# Refining a nanobody against the RimM PRC barrel domain

The starting design is a 115-residue nanobody modelled against the PRC barrel domain of ribosome maturation factor RimM from *Deinococcus radiodurans*. All structures and binding outcomes here are computed, not measured.

Target sequence: EGTFYYHDLRGLEVYGAGGERLGTVSDVMDAGHQDLLVVDYGGGTSFVPLQAPYVEVPLAGGKPGAVHLTADAPAGL

Starting design: QLQLVESGGGLVQAGGSMRLSCAASRNIGFVLMGWHRQAPGKQRELVAKIFDTYTDYADSVKGRFTISRDNTKNTVYLQMNSLKVEDTAVYYCAAFSFDEGTTYWGQGTQVTVSS

The two are predicted to dock like this:
Amino acid sequence: EGTFYYHDLRGLEVYGAGGERLGTVSDVMDAGHQDLLVVDYGGGTSFVPLQAPYVEVPLAGGKPGAVHLTADAPAGL
Amino acid sequence: QLQLVESGGGLVQAGGSMRLSCAASRNIGFVLMGWHRQAPGKQRELVAKIFDTYTDYADSVKGRFTISRDNTKNTVYLQMNSLKVEDTAVYYCAAFSFDEGTTYWGQGTQVTVSS
């Protein structure tokens, strides 16, 4: 598990399990039971659990560069 | 298990208003809630969703529909104003549980907008 600050995630590109660009991180929020990424894709907002194995945040030089959803990520509305 | 029961649908004239309600069988405070609709011969589409302070709407209903929730009553509402004939559809309440990764659906309620 890598370590990063939530403010480092804001503005990062978010990619789906198939490699498709979904949008950007606009916020990270505490939802009681888990942290959620708030993803803005230009016309709406999605919520993604910020949790392994659902989300991967590769580090480059100790900093997150993008957010990748895995195939295990739960579908939302 | 989460059960959802919609109410409030019916017949309304174009330009009119209607409010749908969705009662949940348990606490919805950290559950993503939404309304979908399905018109005859069309695919089900998201109308509105709400989580915490965030709301989103389909472009076709922005400015006319408002989603809201009352967590003390475990109820979500859809206020529909300036209704159009193309809003005619079965409206479904939906809930997505992030903990379970599961979407729950209500039975649907018919909204018919006459010209």

Numbering is sequential along each chain and follows no antibody scheme.

The binder's CDR2 lies across the target's strands, where Phe51 and Tyr54 meet target Met29 and Phe47. In CDR1, Leu32 spans target Phe47 and Leu77. CDR3 sets Phe98 against target Leu36, Phe47 and Pro49, and Phe96 against the loop ending at target Leu77. Each mutant is made from the best design so far, called the incumbent.

## 1. F51L, T53R and G101N

Binder Phe51 rests against target Met29, Leu36 and Phe47. Thr53 has no steady partner, and Gly101 only grazes target Pro74. Relative to the starting design, the mutations strengthen the predicted association, and the mutant becomes the incumbent.

Leu51 gives up target Leu36, Asn101 remains marginal, and Arg53 forms a salt bridge with target Asp27. This charge pair beside a hydrophobic patch is a plausible source of the gain, although it is not tested alone.

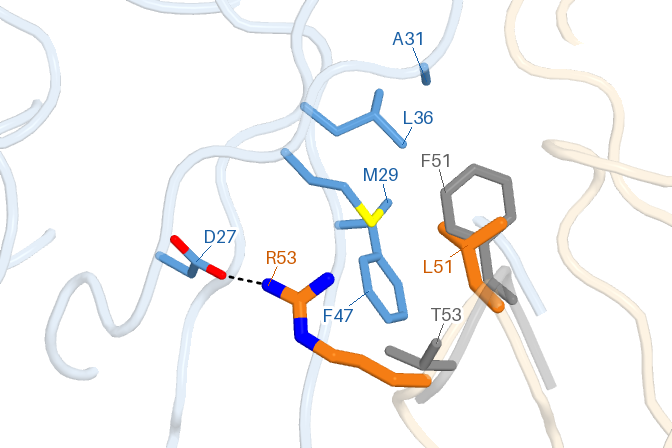
F51L and T53R near target Asp27, Met29, Leu36 and Phe47, with old side chains gray, new ones orange and target residues blue. Throughout, dashed lines are the polar contacts of just the one model drawn; the description keeps to bonds found in a majority of the models.

## 2. L32R and D52G

Binder Leu32 touches target Phe47, Gly76 and Leu77, while Asp52 lies against target Met29. In the model, the mutations render the binder far less sticky toward the target, so the incumbent stays.

No reliable pose emerges. Arginine probably brings a charge into a nonpolar site, and glycine may loosen CDR2.

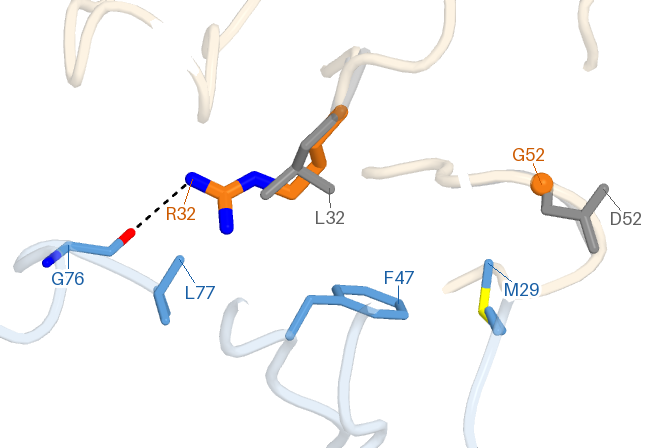
L32R and D52G with target Met29, Phe47, Gly76 and Leu77.

## 3. Y54E and F96R

Binder Tyr54 hydrogen-bonds to target Asp27 and covers Met29, Val38 and Phe47. Binder Phe96 sits on target Pro74, Gly76 and Leu77. If tested, this mutant should come out far behind the incumbent.

It cannot be placed with confidence. Both mutations exchange rings for charges at largely hydrophobic sites, and glutamate may also repel target Asp27.

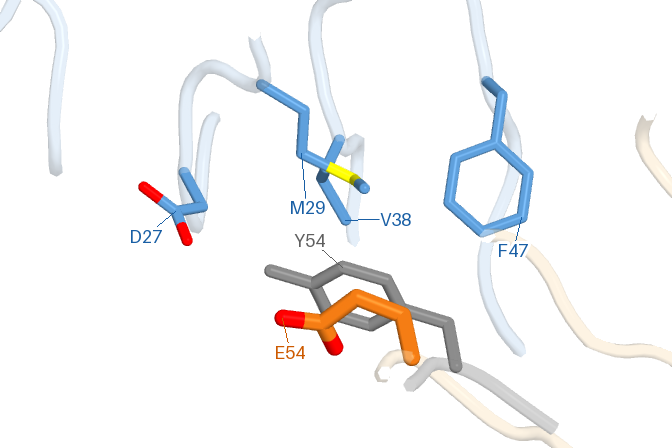
Y54E with target Asp27, Met29, Val38 and Phe47.

## 4. K49R and N101M

Binder Lys49 hydrogen-bonds to the backbone of target Thr45, and Asn101 just brushes target Pro74. Compared with the incumbent, the pair strengthens the computed association, and both mutations are carried forward.

Arg49 keeps the backbone bond and reaches target Leu77. Met101 settles against Pro74 and Tyr54 of the target. Binder Phe98 also gains target Pro74, while the binder's own Tyr54 leaves target Met29. The longer side chains appear to extend the packed surface, though their shares of the gain cannot be separated.

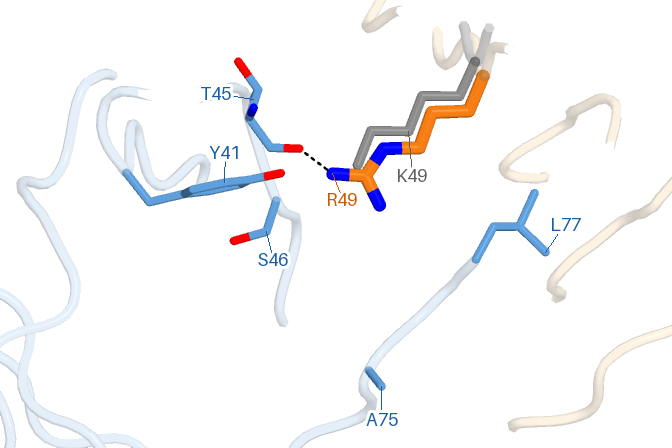
K49R with target Tyr41, Thr45 and Leu77.

## 5. L32F and D52I

Binder Leu32 nestles among target Phe47, Gly76 and Leu77, and Asp52 meets target Met29. The mutations are predicted to make the binder much less sticky, and neither is kept.

There is no dependable pose to inspect. Phenylalanine may be too bulky for the leucine's site, or branched isoleucine may strain the CDR2 turn.

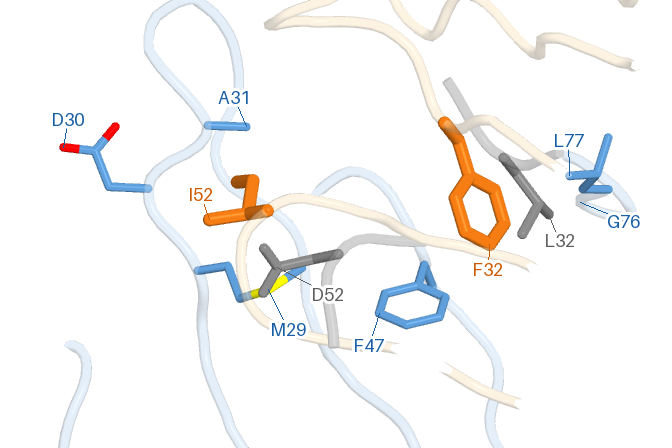
L32F and D52I with target Met29, Phe47, Gly76 and Leu77.

## 6. F30Y, L51V and M101G

Binder Phe30 touches target Ala31, Leu51 touches target Met29 and Phe47, and Met101 touches target Tyr54 and Pro74. In a test, this mutant would be expected to trail the incumbent by a wide margin.

Its placement is uncertain. Valine and glycine both remove hydrophobic surface, which could explain the loss, but the added hydroxyl of Tyr30 may also contribute.

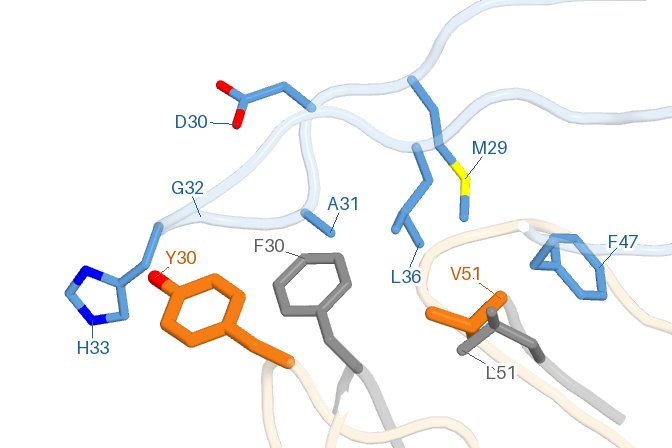
L51V and F30Y with target Met29, Ala31, Gly32 and Phe47.

## 7. R53Y, Y54V and F96Y

Binder Arg53 and Tyr54 both engage target Asp27, and the tyrosine also lies on target Val38, Thr45 and Phe47. Binder Phe96 covers target Pro74, Gly76 and Leu77. Relative to the incumbent, the mutations greatly weaken the modelled association.

Tyr53 hydrogen-bonds to target Asp27 and touches Met29, but the salt bridge is gone. Val54 reaches only target Met29 and Phe47, and Tyr96 loses target Pro74. The new tyrosine at 53 apparently cannot make up for the lost charge and packing.

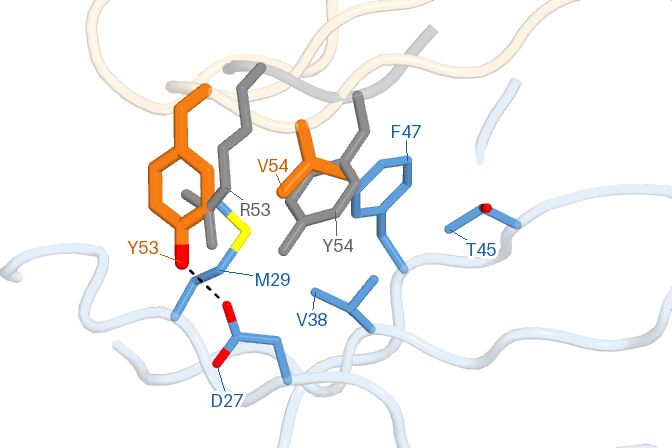
Y54V and R53Y with target Asp27, Met29, Val38 and Phe47.

## 8. L32I, Y54L and M101R

Binder Leu32 contacts target Phe47, Gly76 and Leu77. Binder Tyr54 bonds to target Asp27 and covers the neighbouring strands, while Met101 meets target Tyr54 and Pro74. As modelled, the mutations leave the binder far less sticky than the incumbent.

No convincing pose is found. Leucine cannot supply tyrosine's hydrogen bond, arginine may suit methionine's site poorly, and isoleucine's different branching could disturb the fit.

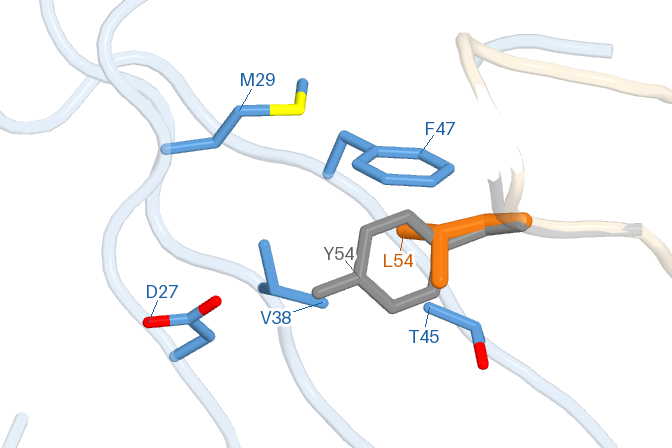
Y54L, laid onto the earlier design's pose, with target Asp27, Val38, Thr45 and Phe47.

## 9. R49H and T103P

Binder Arg49 bonds to the backbone of target Thr45 and leans on Leu77, while Thr103 skims target Gly76 and Leu77. If tested, this mutant should finish far behind the incumbent.

His49 keeps the backbone bond, but both it and binder Ala94 lose target Leu77. Pro103 makes no lasting contact. Despite some new packing elsewhere, the shorter histidine or the rigid proline probably loosens the enclosure around Leu77.

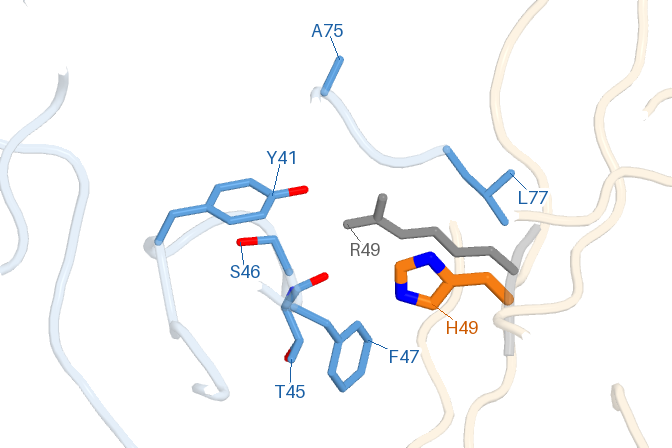
R49H with target Tyr41, Thr45 and Leu77.

## 10. M33G, G34L and D99F

Binder Met33 and Gly34 lightly touch target Leu77, and Asp99 hydrogen-bonds to target Gln34. Against the incumbent, the mutations sharply weaken the predicted association.

Phe99 trades the hydrogen bond for packing against target His33, and neither Gly33 nor Leu34 holds a contact. Binder Arg49 now bonds to the backbone of target Leu77 instead of packing against it. Moving bulk from position 33 to 34 may distort the nanobody beneath its binding surface.

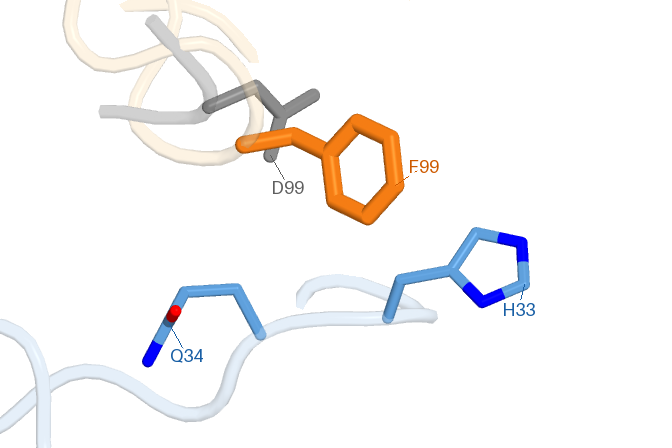
D99F with target His33 and Gln34.

## 11. D52E, F96K and F98M

Binder Asp52 touches target Met29, Phe96 covers the loop around target Leu77, and Phe98 meets target Leu36, Phe47, Pro49 and Pro74. The mutations are computed to render the binder far less sticky, and the incumbent stands.

The pose is too uncertain to read. Losing both aromatic rings of the CDR3 contact surface is a likely cause, though the longer glutamate may add to it.

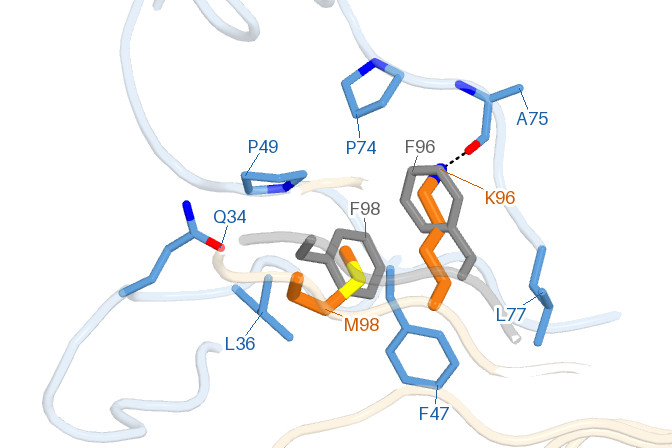
F98M and F96K with target Leu36, Phe47, Pro49, Pro74 and Leu77.

## 12. G29D and V31D

Neither Gly29 nor Val31, both in the binder's CDR1, touches the target consistently. If tested, this mutant should come out ahead of the incumbent, which it therefore replaces.

The aspartates make no steady contact either, and binder Phe98 loses target Pro74, so the contacts do not explain the gain. An effect on the shape of CDR1 is possible but unproven.

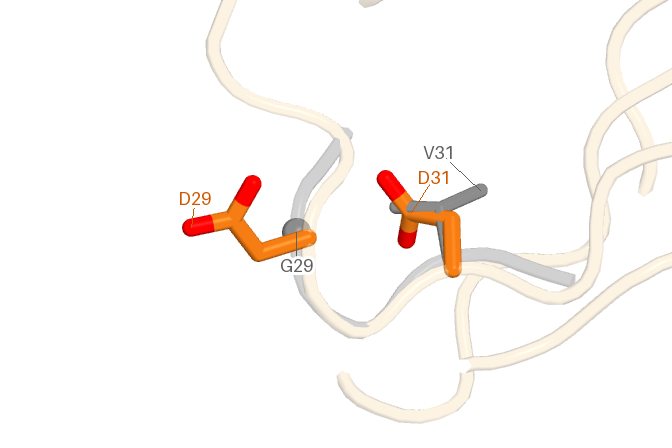
G29D and V31D, with no target residue close enough to be drawn.

## 13. A95Y and F96V

Binder Ala95 grazes target Leu77, and Phe96 lies over target Pro74, Gly76 and Leu77. Relative to the new incumbent, the pair greatly weakens the computed association.

No trustworthy pose results. Valine is probably too short to replace the ring, and tyrosine may crowd the base of CDR3.

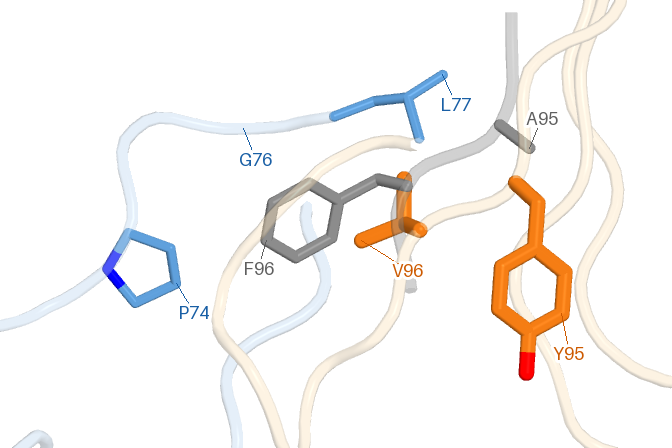
F96V and A95Y with target Pro74, Gly76 and Leu77.

## 14. D52G and A94V

Binder Asp52 rests on target Met29, and Ala94 on target Leu77. In the model, the mutations make the binder less sticky, and they are dropped.

Val94 still touches target Leu77. Gly52 loses target Met29, which binder Tyr54 picks up. A more flexible turn or a crowded valine could account for the decline. Because D52G permits a pose here, L32R may have been the more damaging change in mutant 2, although the backgrounds differ.

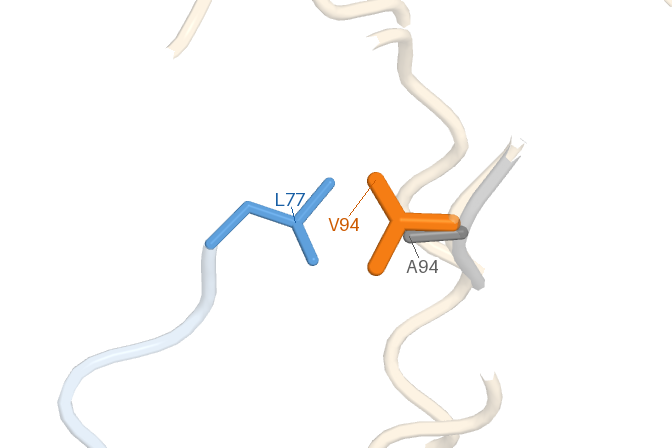
A94V with target Leu77.

## 15. L51M and D56L

Binder Leu51 meets target Met29 and Phe47, while Asp56 lies on target Gly44 and bonds to the backbone of Thr45. In a test, this mutant would be expected to fall behind the incumbent.

Met51 keeps the same partners, but Leu56 only brushes target Tyr41, Gly43 and Gly44. Binder Tyr54 also loses its bond to target Asp27. The missing hydrogen bonds seem the likeliest cost, since a leucine side chain cannot pair with exposed backbone.

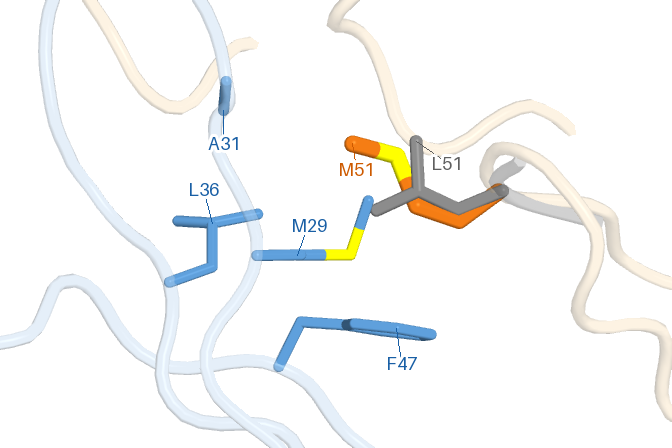
L51M with target Met29, Leu36 and Phe47.

## 16. F30L and R53L

Binder Phe30 covers target Ala31 and Gly32, and Arg53 pairs with target Asp27. Compared with the incumbent, the mutations weaken the predicted association severely.

Leu30 retains only target Ala31, and Leu53 finds no stable partner. Binder Leu32 slips off target Gly76 and Leu77. New CDR3 contacts with target Gln34 and Pro49 apparently do not offset the lost salt bridge and CDR1 packing.

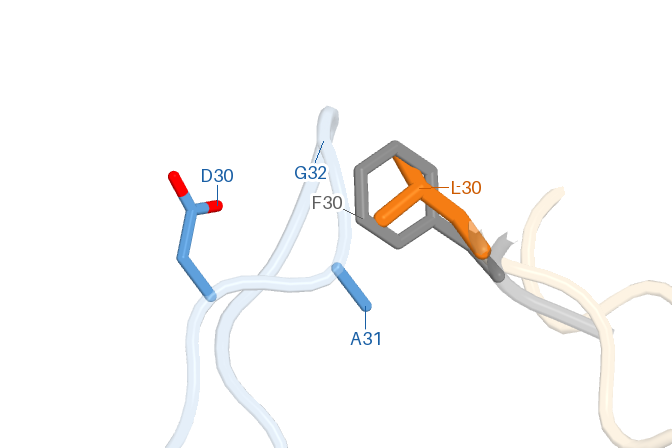
F30L with target Asp30, Ala31 and Gly32.

## 17. L51F and R53S

Binder Leu51 sits on target Met29 and Phe47, near the salt bridge from Arg53 to target Asp27. The mutations are predicted to render the binder far less sticky, so the incumbent is retained.

Phe51 regains target Leu36, but Ser53 makes no steady contact. This nearly reverses the CDR2 changes of mutant 1 and suggests that the salt bridge is worth more than the larger ring.

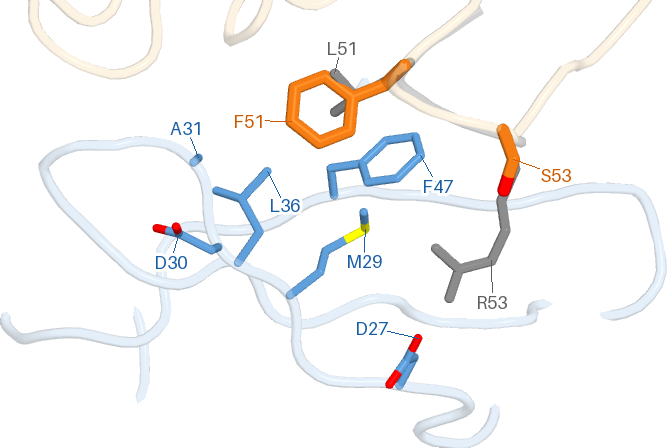
L51F and R53S with target Asp27, Met29, Leu36 and Phe47.

## The final design and what the target wants

The best design is mutant 12, which carries G29D, V31D, K49R, F51L, T53R and G101M relative to the start. It is predicted to bind far better than the starting design, and its interface is modelled with confidence.

Final design: QLQLVESGGGLVQAGGSMRLSCAASRNIDFDLMGWHRQAPGKQRELVARILDRYTDYADSVKGRFTISRDNTKNTVYLQMNSLKVEDTAVYYCAAFSFDEMTTYWGQGTQVTVSS

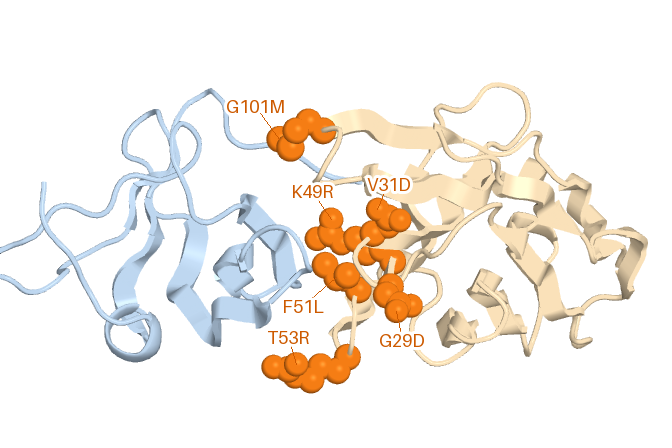
The whole final complex, with the target pale blue, the binder pale orange and side chains that differ from the start as orange spheres.

The predictions favor a closely fitted hydrophobic centre. Binder Leu32, Leu51, Tyr54 and Phe98 surround target Phe47, while Leu32, Ala94 and Phe96 enclose target Leu77. At the edges, binder Phe30 covers target Ala31 and Gly32, and Met101 reaches target Tyr54 and Pro74.

Around that centre they favor specific polar partners: arginine at 53 and the hydroxyl of binder Tyr54 for target Asp27, and Arg49 and Asp56 for the backbone of target Thr45. In the final model, Arg49 also bonds to target Tyr41, and Asp99 to target Gln34. Aspartates at binder positions 29 and 31 are favored together, with no direct contact to explain why.

The predictions disfavor mutants that put charges at binder positions 32, 54 or 96, remove the rings at 30, 54, 96 or 98, replace Asp52, or give up the polar links to target Asp27 and Thr45. Because every mutant combines mutations, each of these preferences for a single position remains an inference.